The binder covers a surface made mostly of loops on the bacterial enzyme 2-C-methyl-D-erythritol 2,4-cyclodiphosphate synthase. The patch mixes glycines, prolines and histidines with charged and polar side chains, and the 72-residue minibinder lays its second and third helices across it. Nothing here is measured: the structures and every effect on binding come from computation.

Target sequence: MEIRIGQGVDVHAFEAGGRLILGGIDVPHHSGLKAHSDGDALLHAITDAICGAMGRGDIGEFFPDTDSRWKGADSAQLLSRVVEVMKKEQWKILNIDSTVVTEQPKIGPYRQQIKERIAQILELPADAVGVKATTCEQMGFLGRGEGLMATAVVLISRFSS

Starting binder: RRVTRADLDALAEEAKGANLDEKTKRMLENIDRYLDAQGEEDDDGEDYLVSQRQMRKHFEKLKAKVRAAAAQ

Each variant is built on the best design so far, called the template, and compared with it.

## Variant 1

Glu46→Ala + Tyr48→Leu modifies the binder's helix 3, and predicted affinity holds steady. Ala46 gives up the glutamate's hydrogen bond to target Gln138, while Leu48 sits closer against target Gln104 than the tyrosine does. The changes may cancel, or neither may matter much. The starting design remains the template.

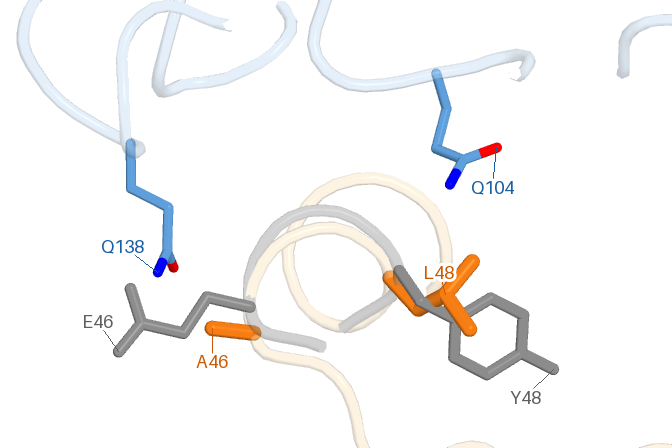
Glu46→Ala + Tyr48→Leu near target Gln104 and Gln138, with old side chains gray, new ones orange and target residues blue. Only one of the repeated predictions is pictured each time, with dashes for its possible hydrogen bonds; the text goes by what most predictions agree on, which may be fewer bonds.

## Variant 2

With Lys23→Ile + Met27→Leu + Asn30→Leu + Ile31→His, the binder is predicted to grip the target far worse. It cannot be placed reliably, so only the old contacts offer clues. In the template's helix 2, Met27 rests on target Ala16, and Asn30 hydrogen-bonds to the backbone of target Gly18. Leucine cannot make that bond, which is one plausible cause among four changes. None is kept.

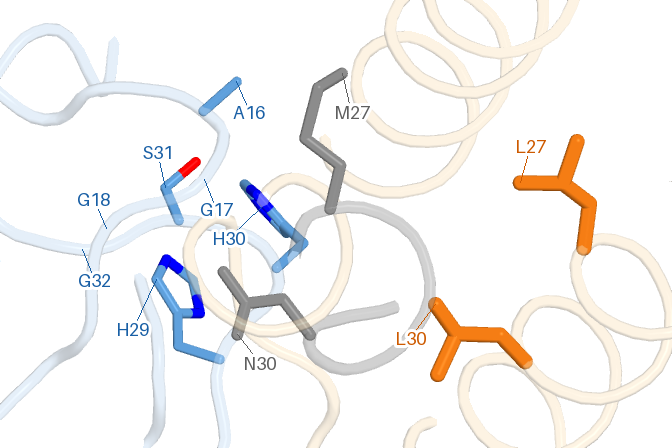
Asn30→Leu + Met27→Leu, overlaid on the template's pose near target Ala16, Gly18 and His30.

## Variant 3

The thing to know about Asp47→Glu + His58→Asp is that it greatly strengthens the predicted interaction. On helix 3, His58 lies against target Ala16 and His30 and hydrogen-bonds to Ser31. Asp58 keeps the Ala16 contact and bonds to His30 instead, while binder Ser51 loses its own bond to that histidine. Binder Met27 and Ile31 also settle against target Gly17 and His30, respectively.

Glu47 loses the aspartate's salt bridge to target Lys106 and finds no lasting partner. Asp58, whose carboxylate suits a histidine hydrogen-bond donor, therefore seems the likelier source of the gain. Both substitutions enter the template.

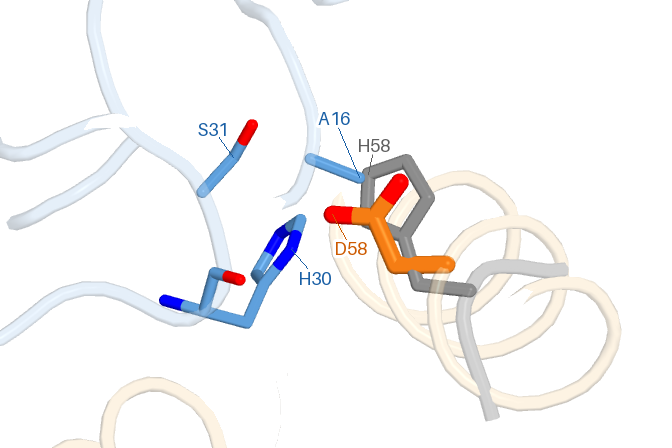
His58→Asp beside target Ala16, His30 and Ser31.

## Variant 4

Consider Arg26→Thr + Met27→Gln + Ser51→Thr + Gln54→Trp, which is predicted to worsen binding sharply. Thr26 lacks the arginine's hydrogen bond to the backbone of target Gly17, and Gln27 no longer covers that glycine. Thr51 only grazes target Gln104. Trp54 trades a bond to the backbone of target Arg144 for contact with His30, and binder Asp58 loses both its partners, perhaps displaced by the bulky ring. New salt bridges to target Glu15 and Arg19 do not compensate, and the template stays.

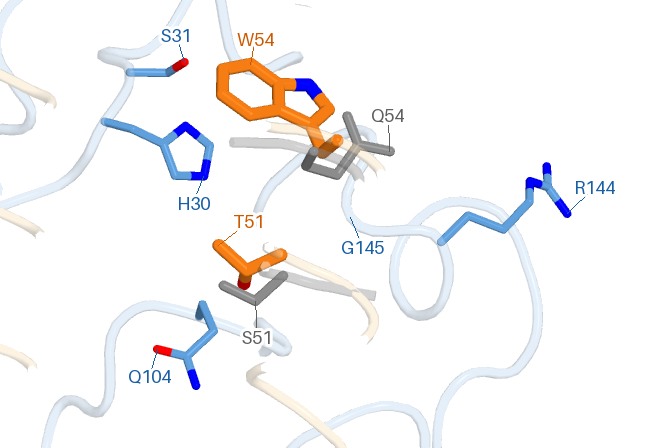
Gln54→Trp + Ser51→Thr near target His30, Gln104 and Arg144.

## Variant 5

Ser51→Gly + Asp58→His alters helix 3, and predicted affinity falls steeply. Gly51 leaves target Gln104 and bonds to His30 through its backbone. His58 recovers its original contacts, including the bond to target Ser31, and the packing that binder Met27 and Ile31 gained in variant 3 disappears. This reversal supports aspartate at 58, although the glycine prevents a clean test. Neither change is retained.

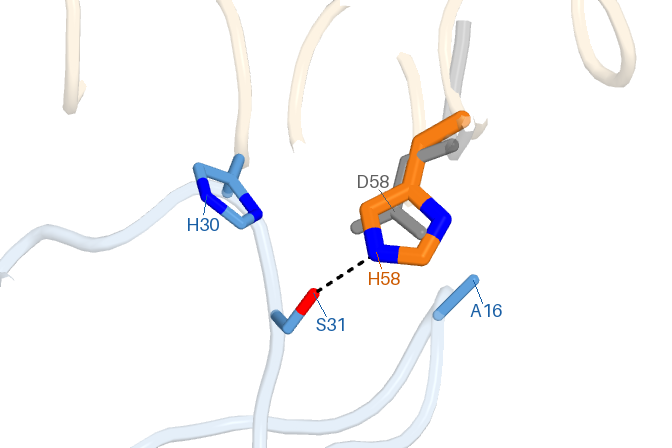
Asp58→His beside target Ala16, His30 and Ser31.

## Variant 6

With Arg26→Lys + Asn30→Asp, the modelled grip is much weaker. Both changes look conservative, yet each removes a hydrogen bond to the target's backbone, at Gly17 and Gly18 respectively. Lysine keeps arginine's charge but has less reach and fewer donor groups, and aspartate keeps asparagine's shape but lacks its amide donor. This loop appears to need well-placed donors, though the two losses cannot be weighed separately. The template is unchanged.

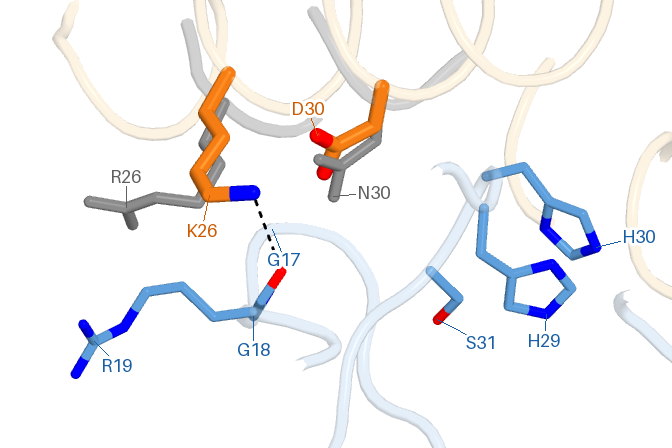
Asn30→Asp + Arg26→Lys along target Gly17, Gly18 and His30.

## Variant 7

Ala37→Tyr + Ser51→Arg greatly weakens the predicted interaction. Ala37, on helix 2, fits against target Pro28, whereas the tyrosine leaves it and merely brushes Tyr110. Arg51 touches target Gln104 as the serine does. Binder Arg33 also comes off Pro28, and Val50 and Gln54 lose packing on target Arg144 and Gly145. The larger side chains may be prying the helices away, and both are dropped.

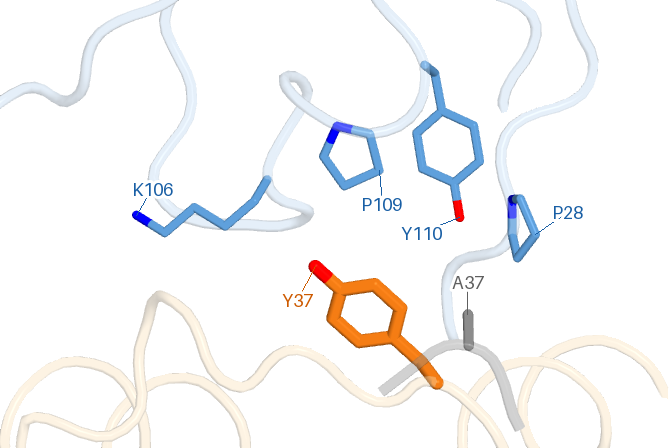
Ala37→Tyr near target Pro28 and Tyr110.

## Variant 8

Consider Gln54→Asn + Asp58→Gly, which makes computed binding far worse. Asn54 preserves the hydrogen bond to the backbone of target Arg144, losing only the contact with Gly145. Gly58 has no side chain to offer target Ala16 or His30, and the extra packing by binder Met27 and Ile31 vanishes again. The missing aspartate is the more likely cause. The template stands.

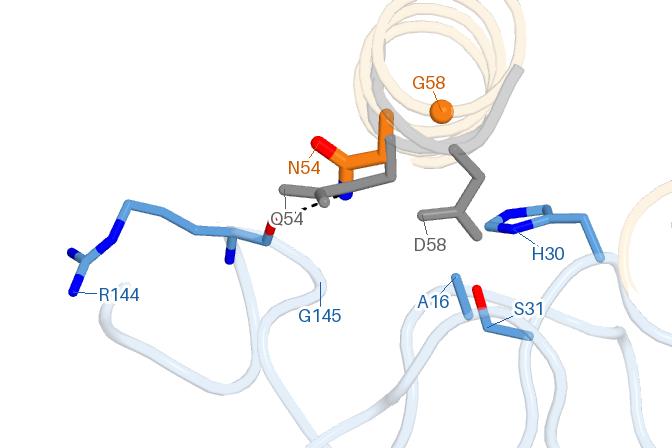
Gln54→Asn + Asp58→Gly near target Ala16, His30 and Arg144.

## Variant 9

Through Glu47→Ser + Ser51→Gly the binder's helix 3 is trimmed, and its predicted affinity rises. Where Glu47 has no stable partner, Ser47 hydrogen-bonds to target Glu103 and Gln138. A small neutral hydroxyl plausibly suits the acidic Glu103 better than another carboxylate does. Gly51 only skims target His30 and Gln104, and may let the helix approach more closely.

Both substitutions carry forward. Since Gly51 is tolerated here, His58 looks more responsible for the loss in variant 5.

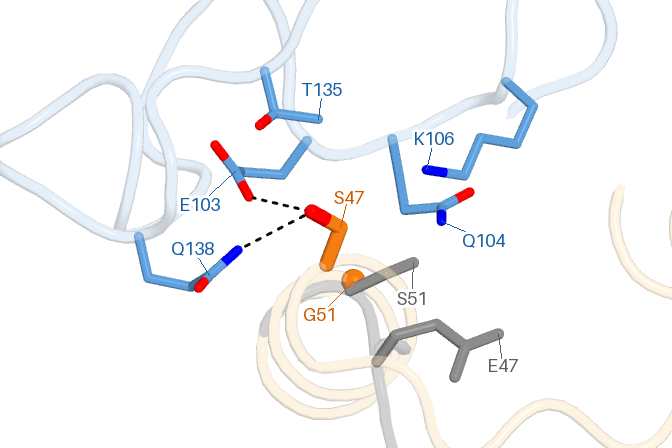
Glu47→Ser + Ser51→Gly near target Glu103, Gln104 and Gln138, with the earlier binder overlaid on the new pose.

## Variant 10

With Gly45→Asp + Glu46→Pro + Tyr48→Val + Gln54→Gly, the binder is expected to grip better. Asp45, in the loop before helix 3, adds a salt bridge to target Lys106, and binder Ser47 moves its hydrogen bonding to that lysine. Pro46 keeps the contact with target Gln138 and sits at the start of the helix, where proline fits well. Val48 makes only light contact.

Gly54 gives up the bond to the backbone of target Arg144, so that bond is evidently dispensable here. All four changes join the template, with no way to divide the credit.

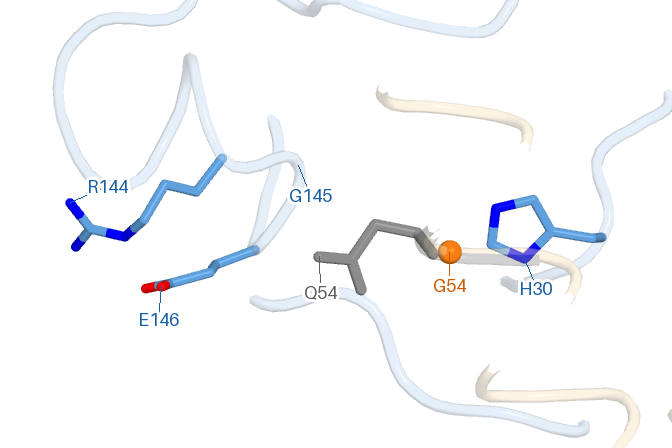
Gln54→Gly near target His30, Arg144 and Gly145.

## Variant 11

The thing to know about Pro46→Leu + Ser47→Ile + Gly51→Leu + Met55→His is that it severely weakens the modelled interaction. No dependable bound arrangement emerges. In the template, these helix 3 positions face target Gln138, Glu103, Lys106 and His30. Isoleucine cannot replace the hydrogen bond from Ser47, and larger residues at 47 and 51 may crowd the interface, but the cause is unresolved. The set is discarded.

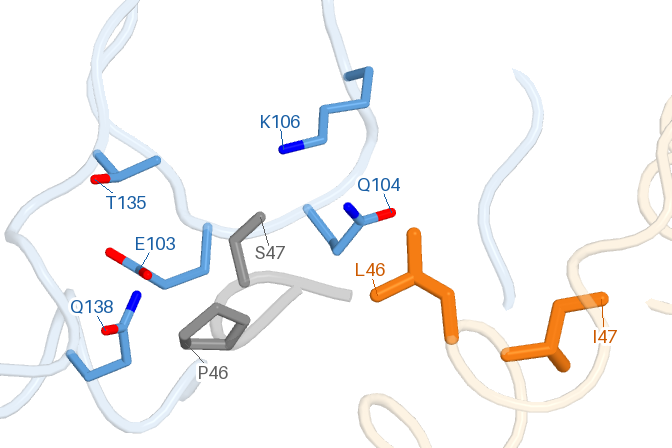
Ser47→Ile + Pro46→Leu, overlaid on the template's pose near target Glu103, Lys106 and Gln138.

## Variant 12

Consider Arg33→Asn + Asp45→His + Ser47→Lys + Val50→Lys, which is expected to worsen binding greatly. Asn33 loses the salt bridge to target Asp26 and most of the contact with Pro28. His45 and Lys47 both let go of target Lys106, while Lys50 moves from Glu103 to Gln138. Removing an acid and adding two lysines near Lys106 probably creates repulsion, on top of the loss on helix 2. The template stays.

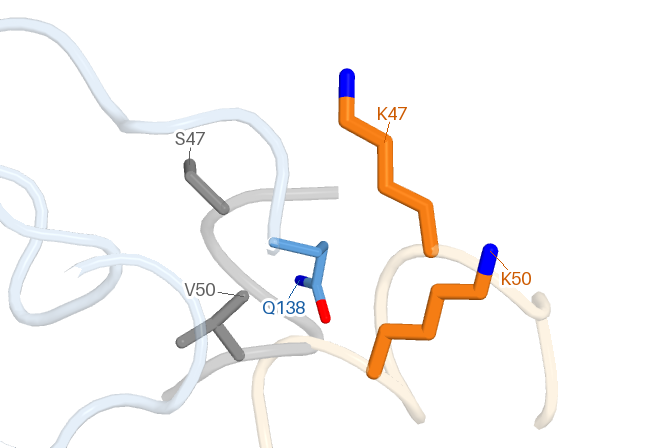
Val50→Lys + Ser47→Lys near target Gln138, with the earlier binder overlaid on the new pose.

## Variant 13

Tyr34→Arg + Asp45→Ala modifies helix 2 and the following loop, and predicted affinity drops heavily. The binder's placement becomes uncertain. In the template, Tyr34 lies against target His29 and His30 and hydrogen-bonds to Gln104, linking two target loops. A flexible, charged arginine is probably a poor substitute for that ring, and alanine cannot pair with target Lys106. Neither is carried forward.

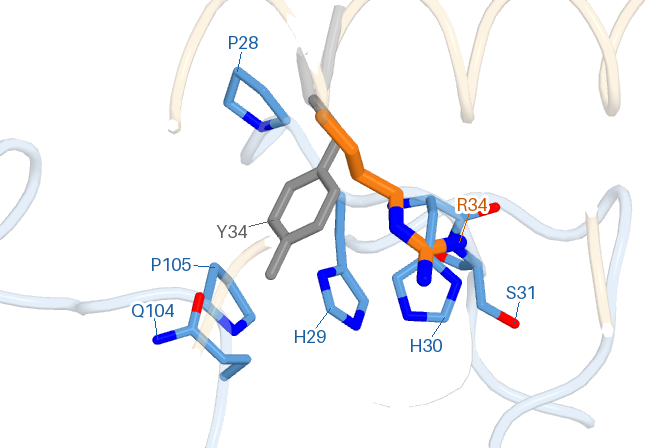
Tyr34→Arg, overlaid on the template's pose near target His29, His30 and Gln104.

## Variant 14

With Ile31→Val + Arg33→Lys + Tyr34→Phe + Gly51→Ala, the predicted grip is weaker. Phe34 keeps both histidine contacts but lacks the hydroxyl that bonds to target Gln104. Lys33 keeps the salt bridge to target Asp26 but comes off Pro28. Val31 changes little, and Ala51 gains contact with Gln104. Retaining the ring and the charge may explain why the loss is smaller than in variants 12 and 13. The template is unchanged.

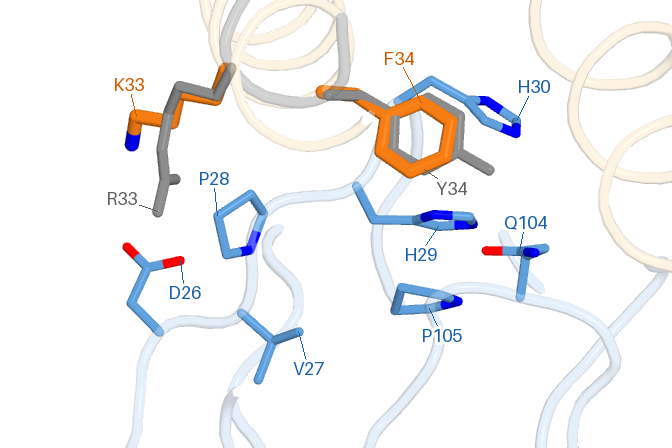
Tyr34→Phe + Arg33→Lys near target Asp26, Pro28, His29, His30 and Gln104.

## Variant 15

Lys16→Arg + Gln38→Leu + Asp43→Pro + Val50→Ile leaves the predicted interaction about the same. Binder loop positions 16 and 43 stay clear of the target, and position 38 remains at the fringe. Ile50 adds target Gln138 to its Glu103 contact. Binder Asp45 loses its salt bridge while binder Glu41 picks up target Gln104 and Lys106, suggesting that contacts here can stand in for each other. The changes are not adopted.

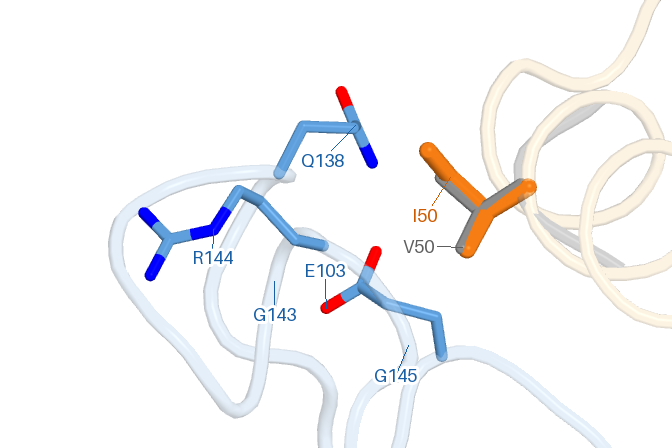
Val50→Ile near target Glu103, Gln138 and Arg144.

## Variant 16

Consider Tyr34→Leu + Ala37→Gly + Asp45→Gln + Asp58→Ser, which makes modelled binding much worse. Leu34 packs against target Pro28, His29 and His30 but cannot bond to Gln104. Gly37 loses target Pro28, and Gln45 loses Lys106. Ser58 touches target His30 without the aspartate's hydrogen bond. Hydrophobic contact at 34 apparently cannot make up for these combined losses, and the template stays.

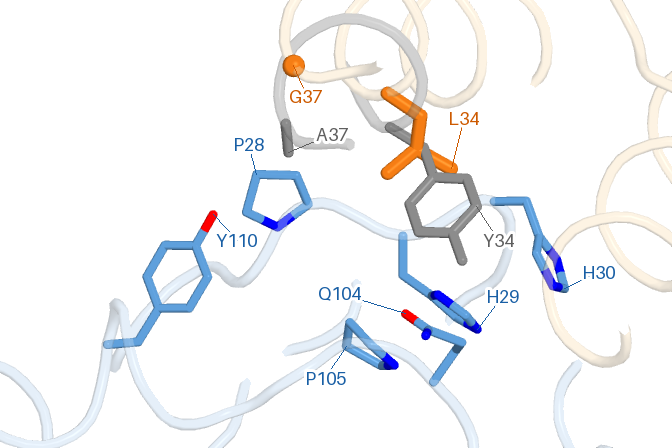
Tyr34→Leu + Ala37→Gly near target Pro28, His29, His30 and Gln104.

## Variant 17

Through Gln38→Leu + Lys61→Leu the binder gains two hydrophobic residues, and its predicted affinity holds steady. Before and after, position 38 only brushes target Gln104 and position 61 only brushes target Ala16. Both seem too peripheral for leucine to bury useful surface. Neither is adopted.

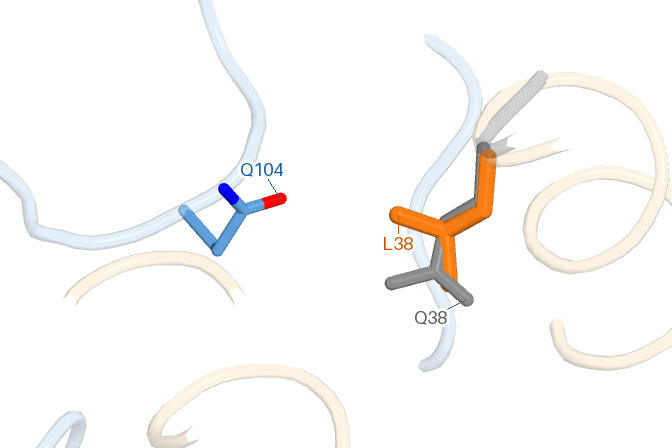
Gln38→Leu beside target Gln104.

## What the target wants

The best design is variant 10, which has a confidently modelled interface and is predicted to bind far better than the start. It carries Gly45→Asp + Glu46→Pro + Asp47→Ser + Tyr48→Val + Ser51→Gly + Gln54→Gly + His58→Asp.

Final binder: RRVTRADLDALAEEAKGANLDEKTKRMLENIDRYLDAQGEEDDDDPSVLVGQRGMRKDFEKLKAKVRAAAAQ

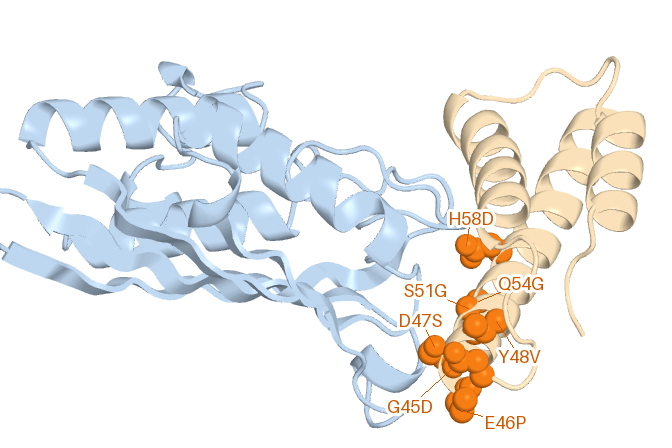
The whole final complex, with the target pale blue, the binder pale orange and side chains that differ from the start as orange spheres.

Every variant changes several residues, so preferences at single positions are inferences. On binder helix 2, the predictions favor the original residues: hydrogen-bond donors Arg26 and Asn30 for the backbone of target Gly17 and Gly18, and Met27 over target Ala16 and Gly17. They also favor Arg33 for target Asp26 and Pro28, a small Ala37 against that proline, and Tyr34, with its ring on target His29 and His30 and its hydroxyl at Gln104.

On helix 3, the best-supported preference is Asp58 for target His30, which binder Met55 also covers. Near target Glu103, Lys106 and Gln138, the predictions favor a nearby acid such as Asp45, a small polar Ser47 and compact nonpolar residues at 46 and 50. Glycine is accommodated at 51 and 54.

The predictions argue against bulky side chains at 37, 51 and 54, added positive charge near target Lys106, and swaps that remove helix 2's hydrogen-bonding groups, however conservative they look. Added hydrophobicity at the rim, at 38 or 61, brings no predicted gain.